User: How can a small helical binder grip a site where exposed aromatic and greasy side chains lie among charged ones, covering the first without stranding the second? The target is a DUF2383 domain-containing protein from Sphingobacteriaceae.

Target sequence: MENLEAKTPLLNDLIQLNNDRIAGYENAIQELDDNDTDLKSEFHNFITQSYQFITELKDELERTGGKANDRATVEGEFFRSWMDMKALFSEDKRRAILKSCIEGENIIYEAYDYAEKLEEIPSDARFLLSQHKQQLKLASNKVMTLYEAENRA

Starting binder, 72 residues: SDERFQELYDAADEAGERTIEVLRYRRLFGIRDESTGRIISAGLALISAVVNRDLDAIERRLEELQEALRAA

The two are predicted to dock like this:
């Protein structure tokens, strides 16, 4: 039996977090220097990934009659402003941006992990969240690897 | 002075990290109330004060954010 009452607000929260993730990486790209083309390329890949996640989440909601709400959040505005401050006052802007991206990846991964573990969530939705969580883990590992590479020069 | 700014920046940095943790927790549990709004507003005001290097504003906004976090 599908628990639509639990599913709709949960999937909409994840849609909003993916919109925050897109805005976060767009902000990070804007902060980077012209010659940080390697990071910009990876960040564009993560933006594309979140657009795909949003499409899949909306499809799952609409499959059972739920209504999607895909607005970015005020919490995301705080995080982006925080990222800008940290970059402005850092001696190593590239490293500061990567550290902030790690924090952002942790936020959305934890939200997926929490949602996936709720007993109320229907099995089809749970499966979708598990697939997104796996891809987010790979993205988080990539950001961490890039961050750690800044310490090897 | 540069020393006073650095001390206030370090305190703001710590308070901002705590803000991120509190907002993450409240989002996970669906808590969207006036307390959440006060935390966000105080946090944005603190960031603005830091960016402007306004030491007196940083102190005031930091106290406001810390109070909002304690009340949450």
């Amino acid at each position: 039996m599908e628990n639509l009452e639990a599913k709709t607000p949960l999937l909409n929260d994840l849609i909003q977090l993916n919109n925050d993730r897109i805005a976060g990486y767009e902000n990070a790209i804007q902060e980077l220097d012209d010659n940080d083309t390697d990071l910009k390329s990876e960040f564009h890949n993560f933006i594309t990934q979140s657009y795909q996640f949003i499409t899949e989440l909306k499809d799952e909601l609409e499959r059972t009659g739920g209504k999607a709400n895909d607005r970015a959040t005020v919490e995301g505005e705080f995080f982006r402003s925080w990222m800008d401050m940290k970059a402005l006052f850092s001696e190593d802007k590239r490293r500061a941006i990567l550290k902030s991206c790690i924090e952002g990846e942790n936020i959305i991964y934890e939200a997926y992990d929490y949602a996936e573990k709720l007993e109320e969530i229907p099995s089809d939705a749970r499966f979708l969240l598990s697939q997104h969580k796996q891809q987010l883990k790979l993205a988080s590992n990539k950001v961490m690897t890039l961050y750690e590479a800044e310490n090897r020069a | 002075s540069d020393e006073r700014f650095q001390e206030l920046y370090d305190a703001a940095d710590e308070a901002g990290e705590r803000t991120i943790e509190v907002l993450r927790y409240r989002r996970l549990f669906g808590i969207r109330d006036e307390s959440t709004g006060r935390i966000i507003s105080a946090g944005l005001a603190l960031i603005s004060a830091v960016v402007n290097r306004d030491l007196d504003a940083i102190e005031r906004r930091l106290e406001e954010l810390q109070e909002a976090l304690r009340a949450a």

Model: It needs nonpolar surface against the target's F78, W82, M85 and F89, and compatible charges near the target's D13, E75 and E77. All structures and outcomes here are computed, not measured. Edits name binder residues, and the partners they touch belong to the target. Each variant is compared with the incumbent, the best design so far.

User: Take R27E/I47Q. In the first helix, R27 pairs with target D13 and touches L17; in the second, I47 contacts F78, S81, W82 and M85.

Model: This is predicted to impair binding severely. E27 faces the like charges of D20 and E75, while Q47 loses F78. Repulsion and a polar group on a greasy patch could both contribute.

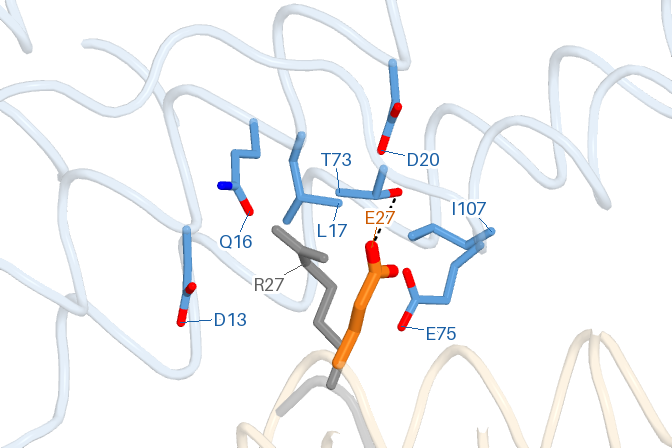
R27E near target D13, D20 and E75, with old side chains gray, new ones orange and target residues blue. Throughout, dashed lines are the polar contacts of just the one model drawn; only those that persist from model to model count as bonds in the text.

User: And T19L/G43A? T19 rests on F78, which G43 only grazes.

Model: Predicted binding is essentially unchanged. Both new side chains touch F78, but the added nonpolar surface brings no evident gain.

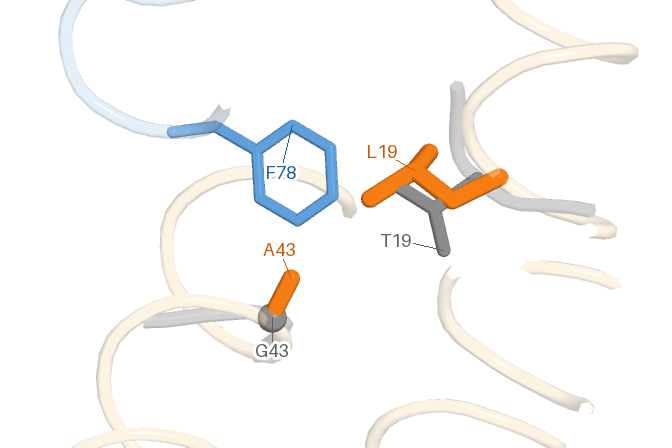
T19L and G43A beside target F78.

User: What about R24G/I47V? R24 touches I107 and forms a salt bridge with E110, and I47 sits on the aromatic patch.

Model: The prediction stays level. G24 has no steady partner, and V47 keeps S81, W82 and M85, so neither the bridge nor isoleucine's extra carbon seems essential.

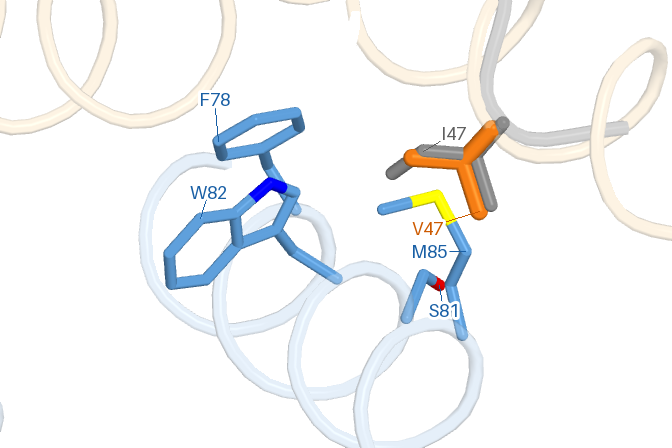
I47V with target F78, S81, W82 and M85.

User: In I20K/L44Y, I20 starts against F79 and W82, and L44 against F78.

Model: The pair is predicted to impair binding badly. K20 bridges to E103 but leaves W82, and Y44 hydrogen-bonds to the F78 backbone. Placing a charge among aromatic rings may cost more than these bonds repay.

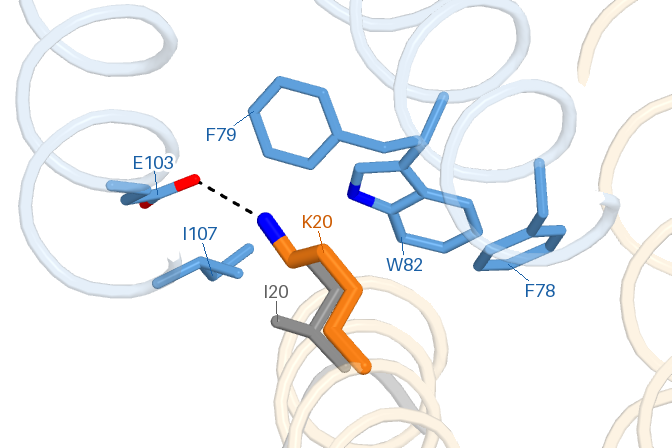
I20K with target F78, F79, W82 and E103.

User: How does L44F/R53E fare? L44 touches F78, and R53, in a loop, touches F89.

Model: No real change in binding is predicted. F44 adds E77 and E53 still meets F89, suggesting that contact does not depend on charge.

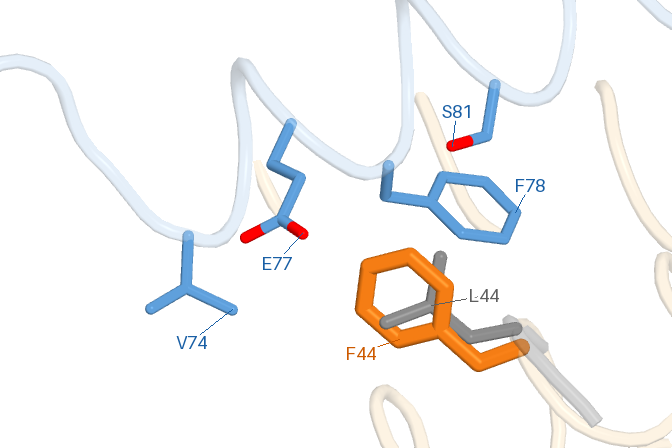
L44F near target E77 and F78.

User: Consider A12E/L23T. A12 skims W82, while L23 lies against E75 and F78.

Model: These edits are predicted to impair binding greatly, and the binder has no reliable placement. Added charge near W82 or lost leucine packing might be responsible, but there are no trustworthy contacts to tell.

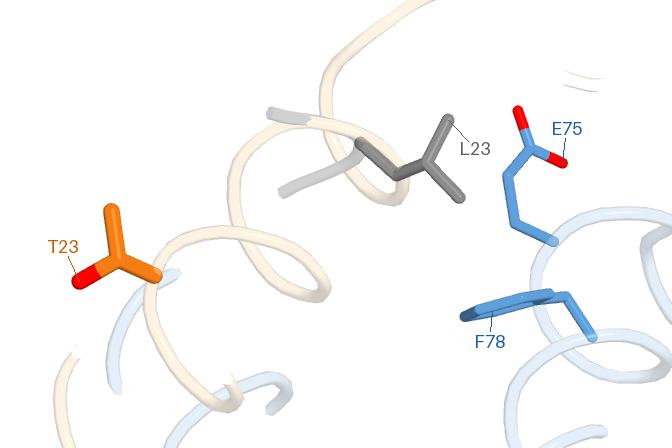
L23T laid onto the incumbent's pose, near target E75 and F78.

User: What of I20Y/I40F? I20 contacts F79 and W82, and I40, in the second helix, contacts V74 and E75.

Model: This variant is predicted to improve binding and becomes the incumbent. Y20 spans E75, F79 and I107, and F40 covers V74 and E77. Elsewhere, binder D13 hydrogen-bonds to W82, and binder R24 pairs with target D13. The larger rings probably fill the interface better, though neither can be credited alone.

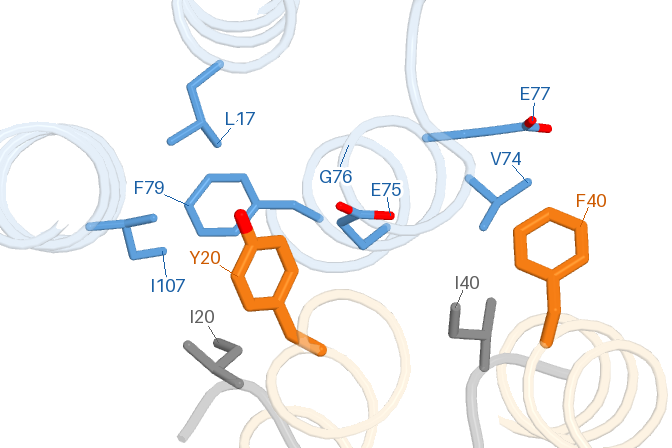
I20Y and I40F with target V74, E75, E77, F79 and I107.

User: On that background, what does E17V/I47M do? Both old residues touch W82, and I47 also meets F78, S81 and M85.

Model: It is predicted to impair binding sharply. V17 leaves W82 and merely brushes E103, while M47 loses M85. Poorer coverage of the patch is a plausible cause.

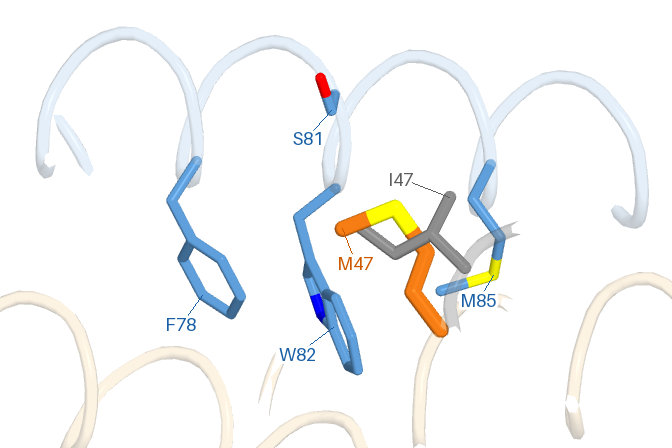
I47M with target F78, S81, W82 and M85.

User: And R24V/R53E? R24 now bridges to target D13 and touches L17 and E75; R53 rests on F89.

Model: Modelled binding holds steady. V24 contacts L17, E75 and I107, and E53 keeps F89. Again, a salt bridge from position 24 looks dispensable.

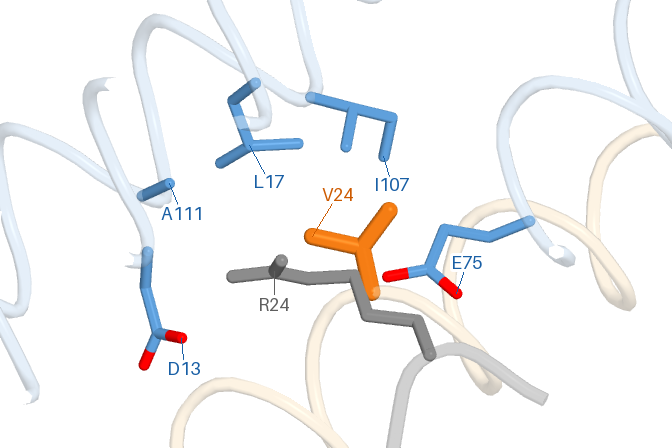
R24V with target D13, L17, E75 and I107.

User: Take Y20W/L44V, where Y20 meets E75, F79 and I107, and L44 meets F78.

Model: Together they are predicted to impair binding heavily. W20 retains those partners and adds F78, which V44 hardly reaches. The bulkier ring may fit awkwardly, or valine may be too short.

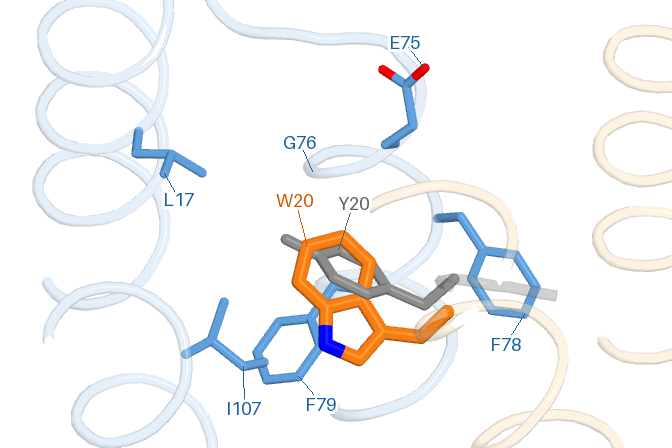
Y20W with target E75, F78, F79 and I107.

User: What if those same residues, with the same partners, change to Y20M/L44F?

Model: That is also predicted to impair binding by a wide margin. M20 trades E75 and I107 for F78 and W82, and F44 touches E77 and F78. Since L44F appeared in a neutral variant, losing tyrosine is the likelier cause, although the background differed.

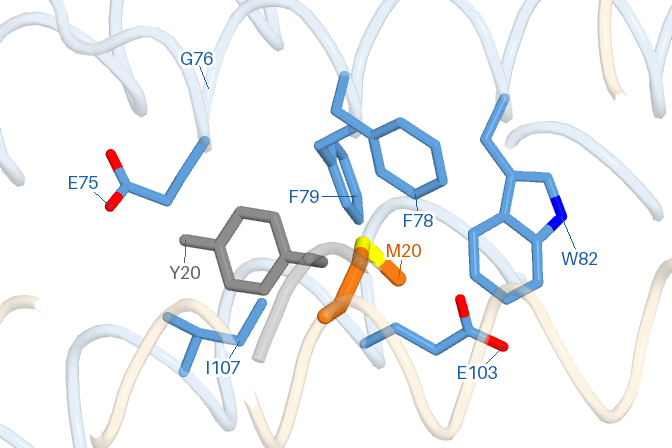
Y20M with target E75, F78, F79, W82 and I107.

User: How about D13H/Y20R? Binder D13 hydrogen-bonds to W82, and Y20 spans E75, F79 and I107.

Model: The change is predicted to impair binding drastically, with no dependable docking arrangement. It removes both a hydrogen-bonding carboxylate and a packed ring, and either could matter.

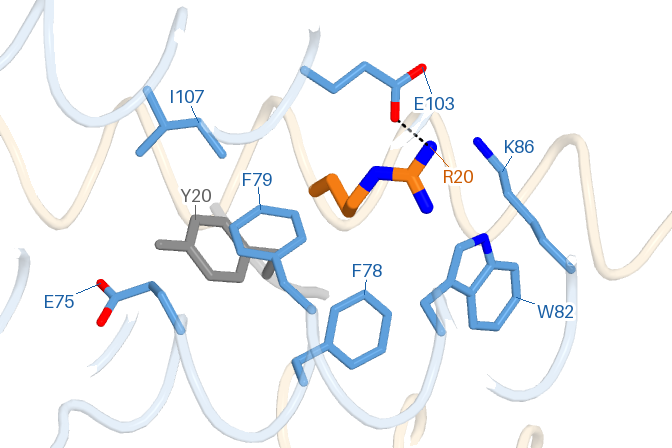
Y20R near target E75, F79, W82 and I107.

User: And F29Q/L44K? F29 has no lasting contact in the incumbent, and L44 lies on F78.

Model: Here the edits are predicted to improve binding, making this the new incumbent. K44 forms a salt bridge with E77 and a hydrogen bond to S81, while Q29 stays off the target. Lysine plausibly suits this polar rim, though Q29 could contribute indirectly.

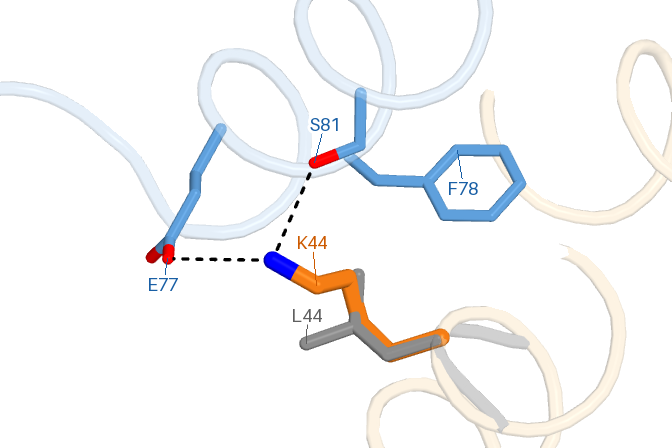
L44K with target E77, F78 and S81.

User: What does E17R/R24L do to that design? E17 touches W82; R24 pairs with target D13 and touches L17 and E75.

Model: It is predicted to impair binding substantially. R17 keeps W82, and L24 contacts L17 and I107 without the bridge. Earlier variants tolerated losing R24, so suspicion leans toward the charge reversal at 17, near target K86.

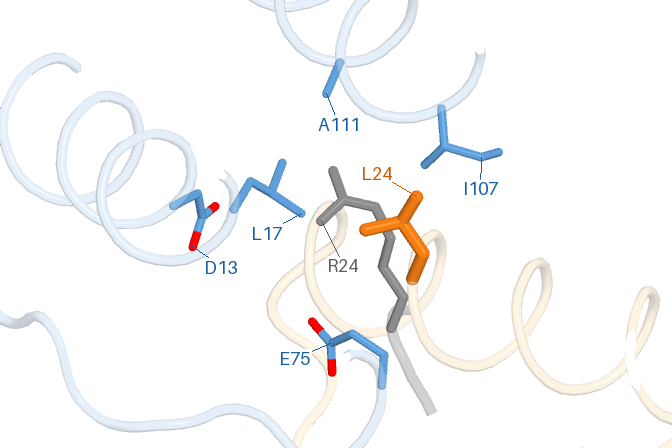
R24L with target D13, L17, E75 and I107.

User: Consider G16I/I47M. G16, in the first helix, scarcely touches F78 and W82; I47 contacts both, plus S81 and M85.

Model: This combination is predicted to impair binding strongly. I16 presses on both rings and M47 keeps all its partners, but binder E17 loses W82 and binder F40 loses E77. The added bulk may push the helices out of position.

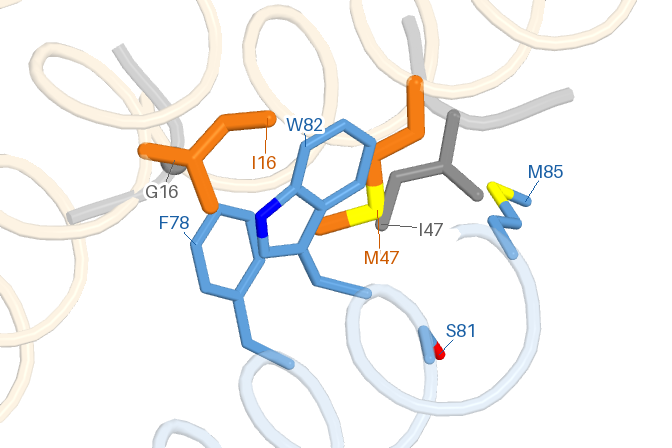
I47M and G16I with target F78, S81, W82 and M85.

User: And G16I/R53E, with G16 close to those rings and R53 on F89?

Model: Again the edits are predicted to impair binding markedly. I16 meets F78 and W82, E53 keeps F89, and binder F40 again loses E77. R53E featured in two neutral variants, which points to crowding by isoleucine.

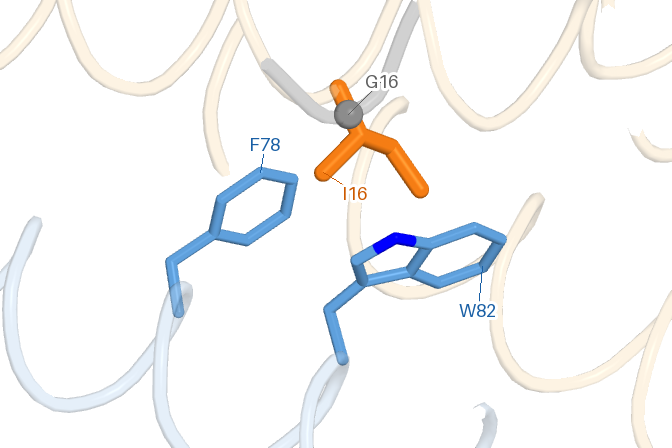
G16I beside target F78 and W82.

User: What about Y20L/R27E? Y20 touches E75, F79 and I107. R27 bridges to target D13 and E75, hydrogen-bonds to Q16 and touches T73.

Model: The variant is predicted to impair binding considerably. L20 shifts to F78, F79 and W82, and E27 loses both bridges and sits near target D13. Repulsion and the missing ring may both count.

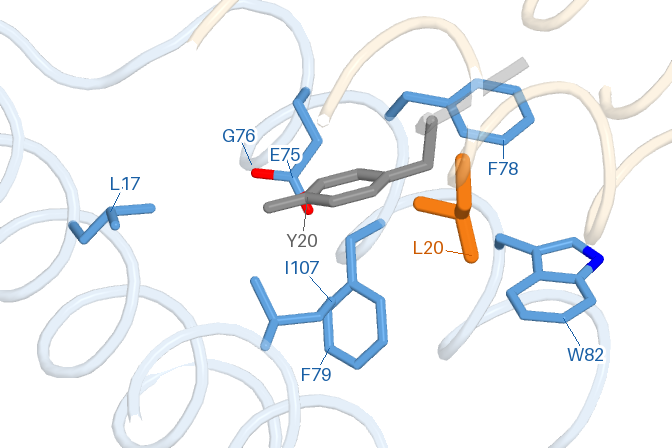
Y20L with target E75, F78, F79, W82 and I107.

User: Which design comes out best, and what does this target want?

Model: The best carries I20Y/F29Q/I40F/L44K. It is predicted to bind better than the start, with a confidently modelled interface.

Final sequence: SDERFQELYDAADEAGERTYEVLRYRRLQGIRDESTGRIFSAGKALISAVVNRDLDAIERRLEELQEALRAA

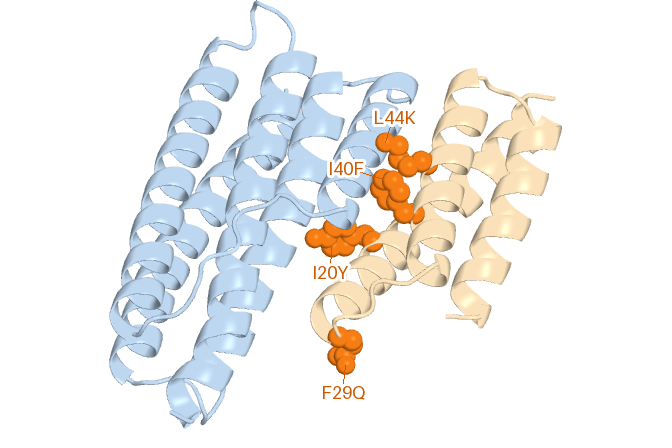
The final complex, with the target pale blue, the binder pale orange and side chains that differ from the start as orange spheres.

Because edits came in pairs, preferences at single positions are inferences. The predictions favor tyrosine at binder position 20, against E75, F79 and I107, and phenylalanine at 40, over V74 and E77. They favor lysine at 44 for E77 and S81, and arginine at 27 for the target's acidic D13 and E75.

On the greasy patch, they favor isoleucine or perhaps valine at 47, with the binder's untested F5, Y9, V50 and V51 covering M85, L88 and F89. Binder D13, E17 and L23 are best kept, while 24 and 53 look more tolerant. The changes to avoid are bulk at 16, glutamate at 27, methionine or glutamine at 47, and replacing the tyrosine at 20.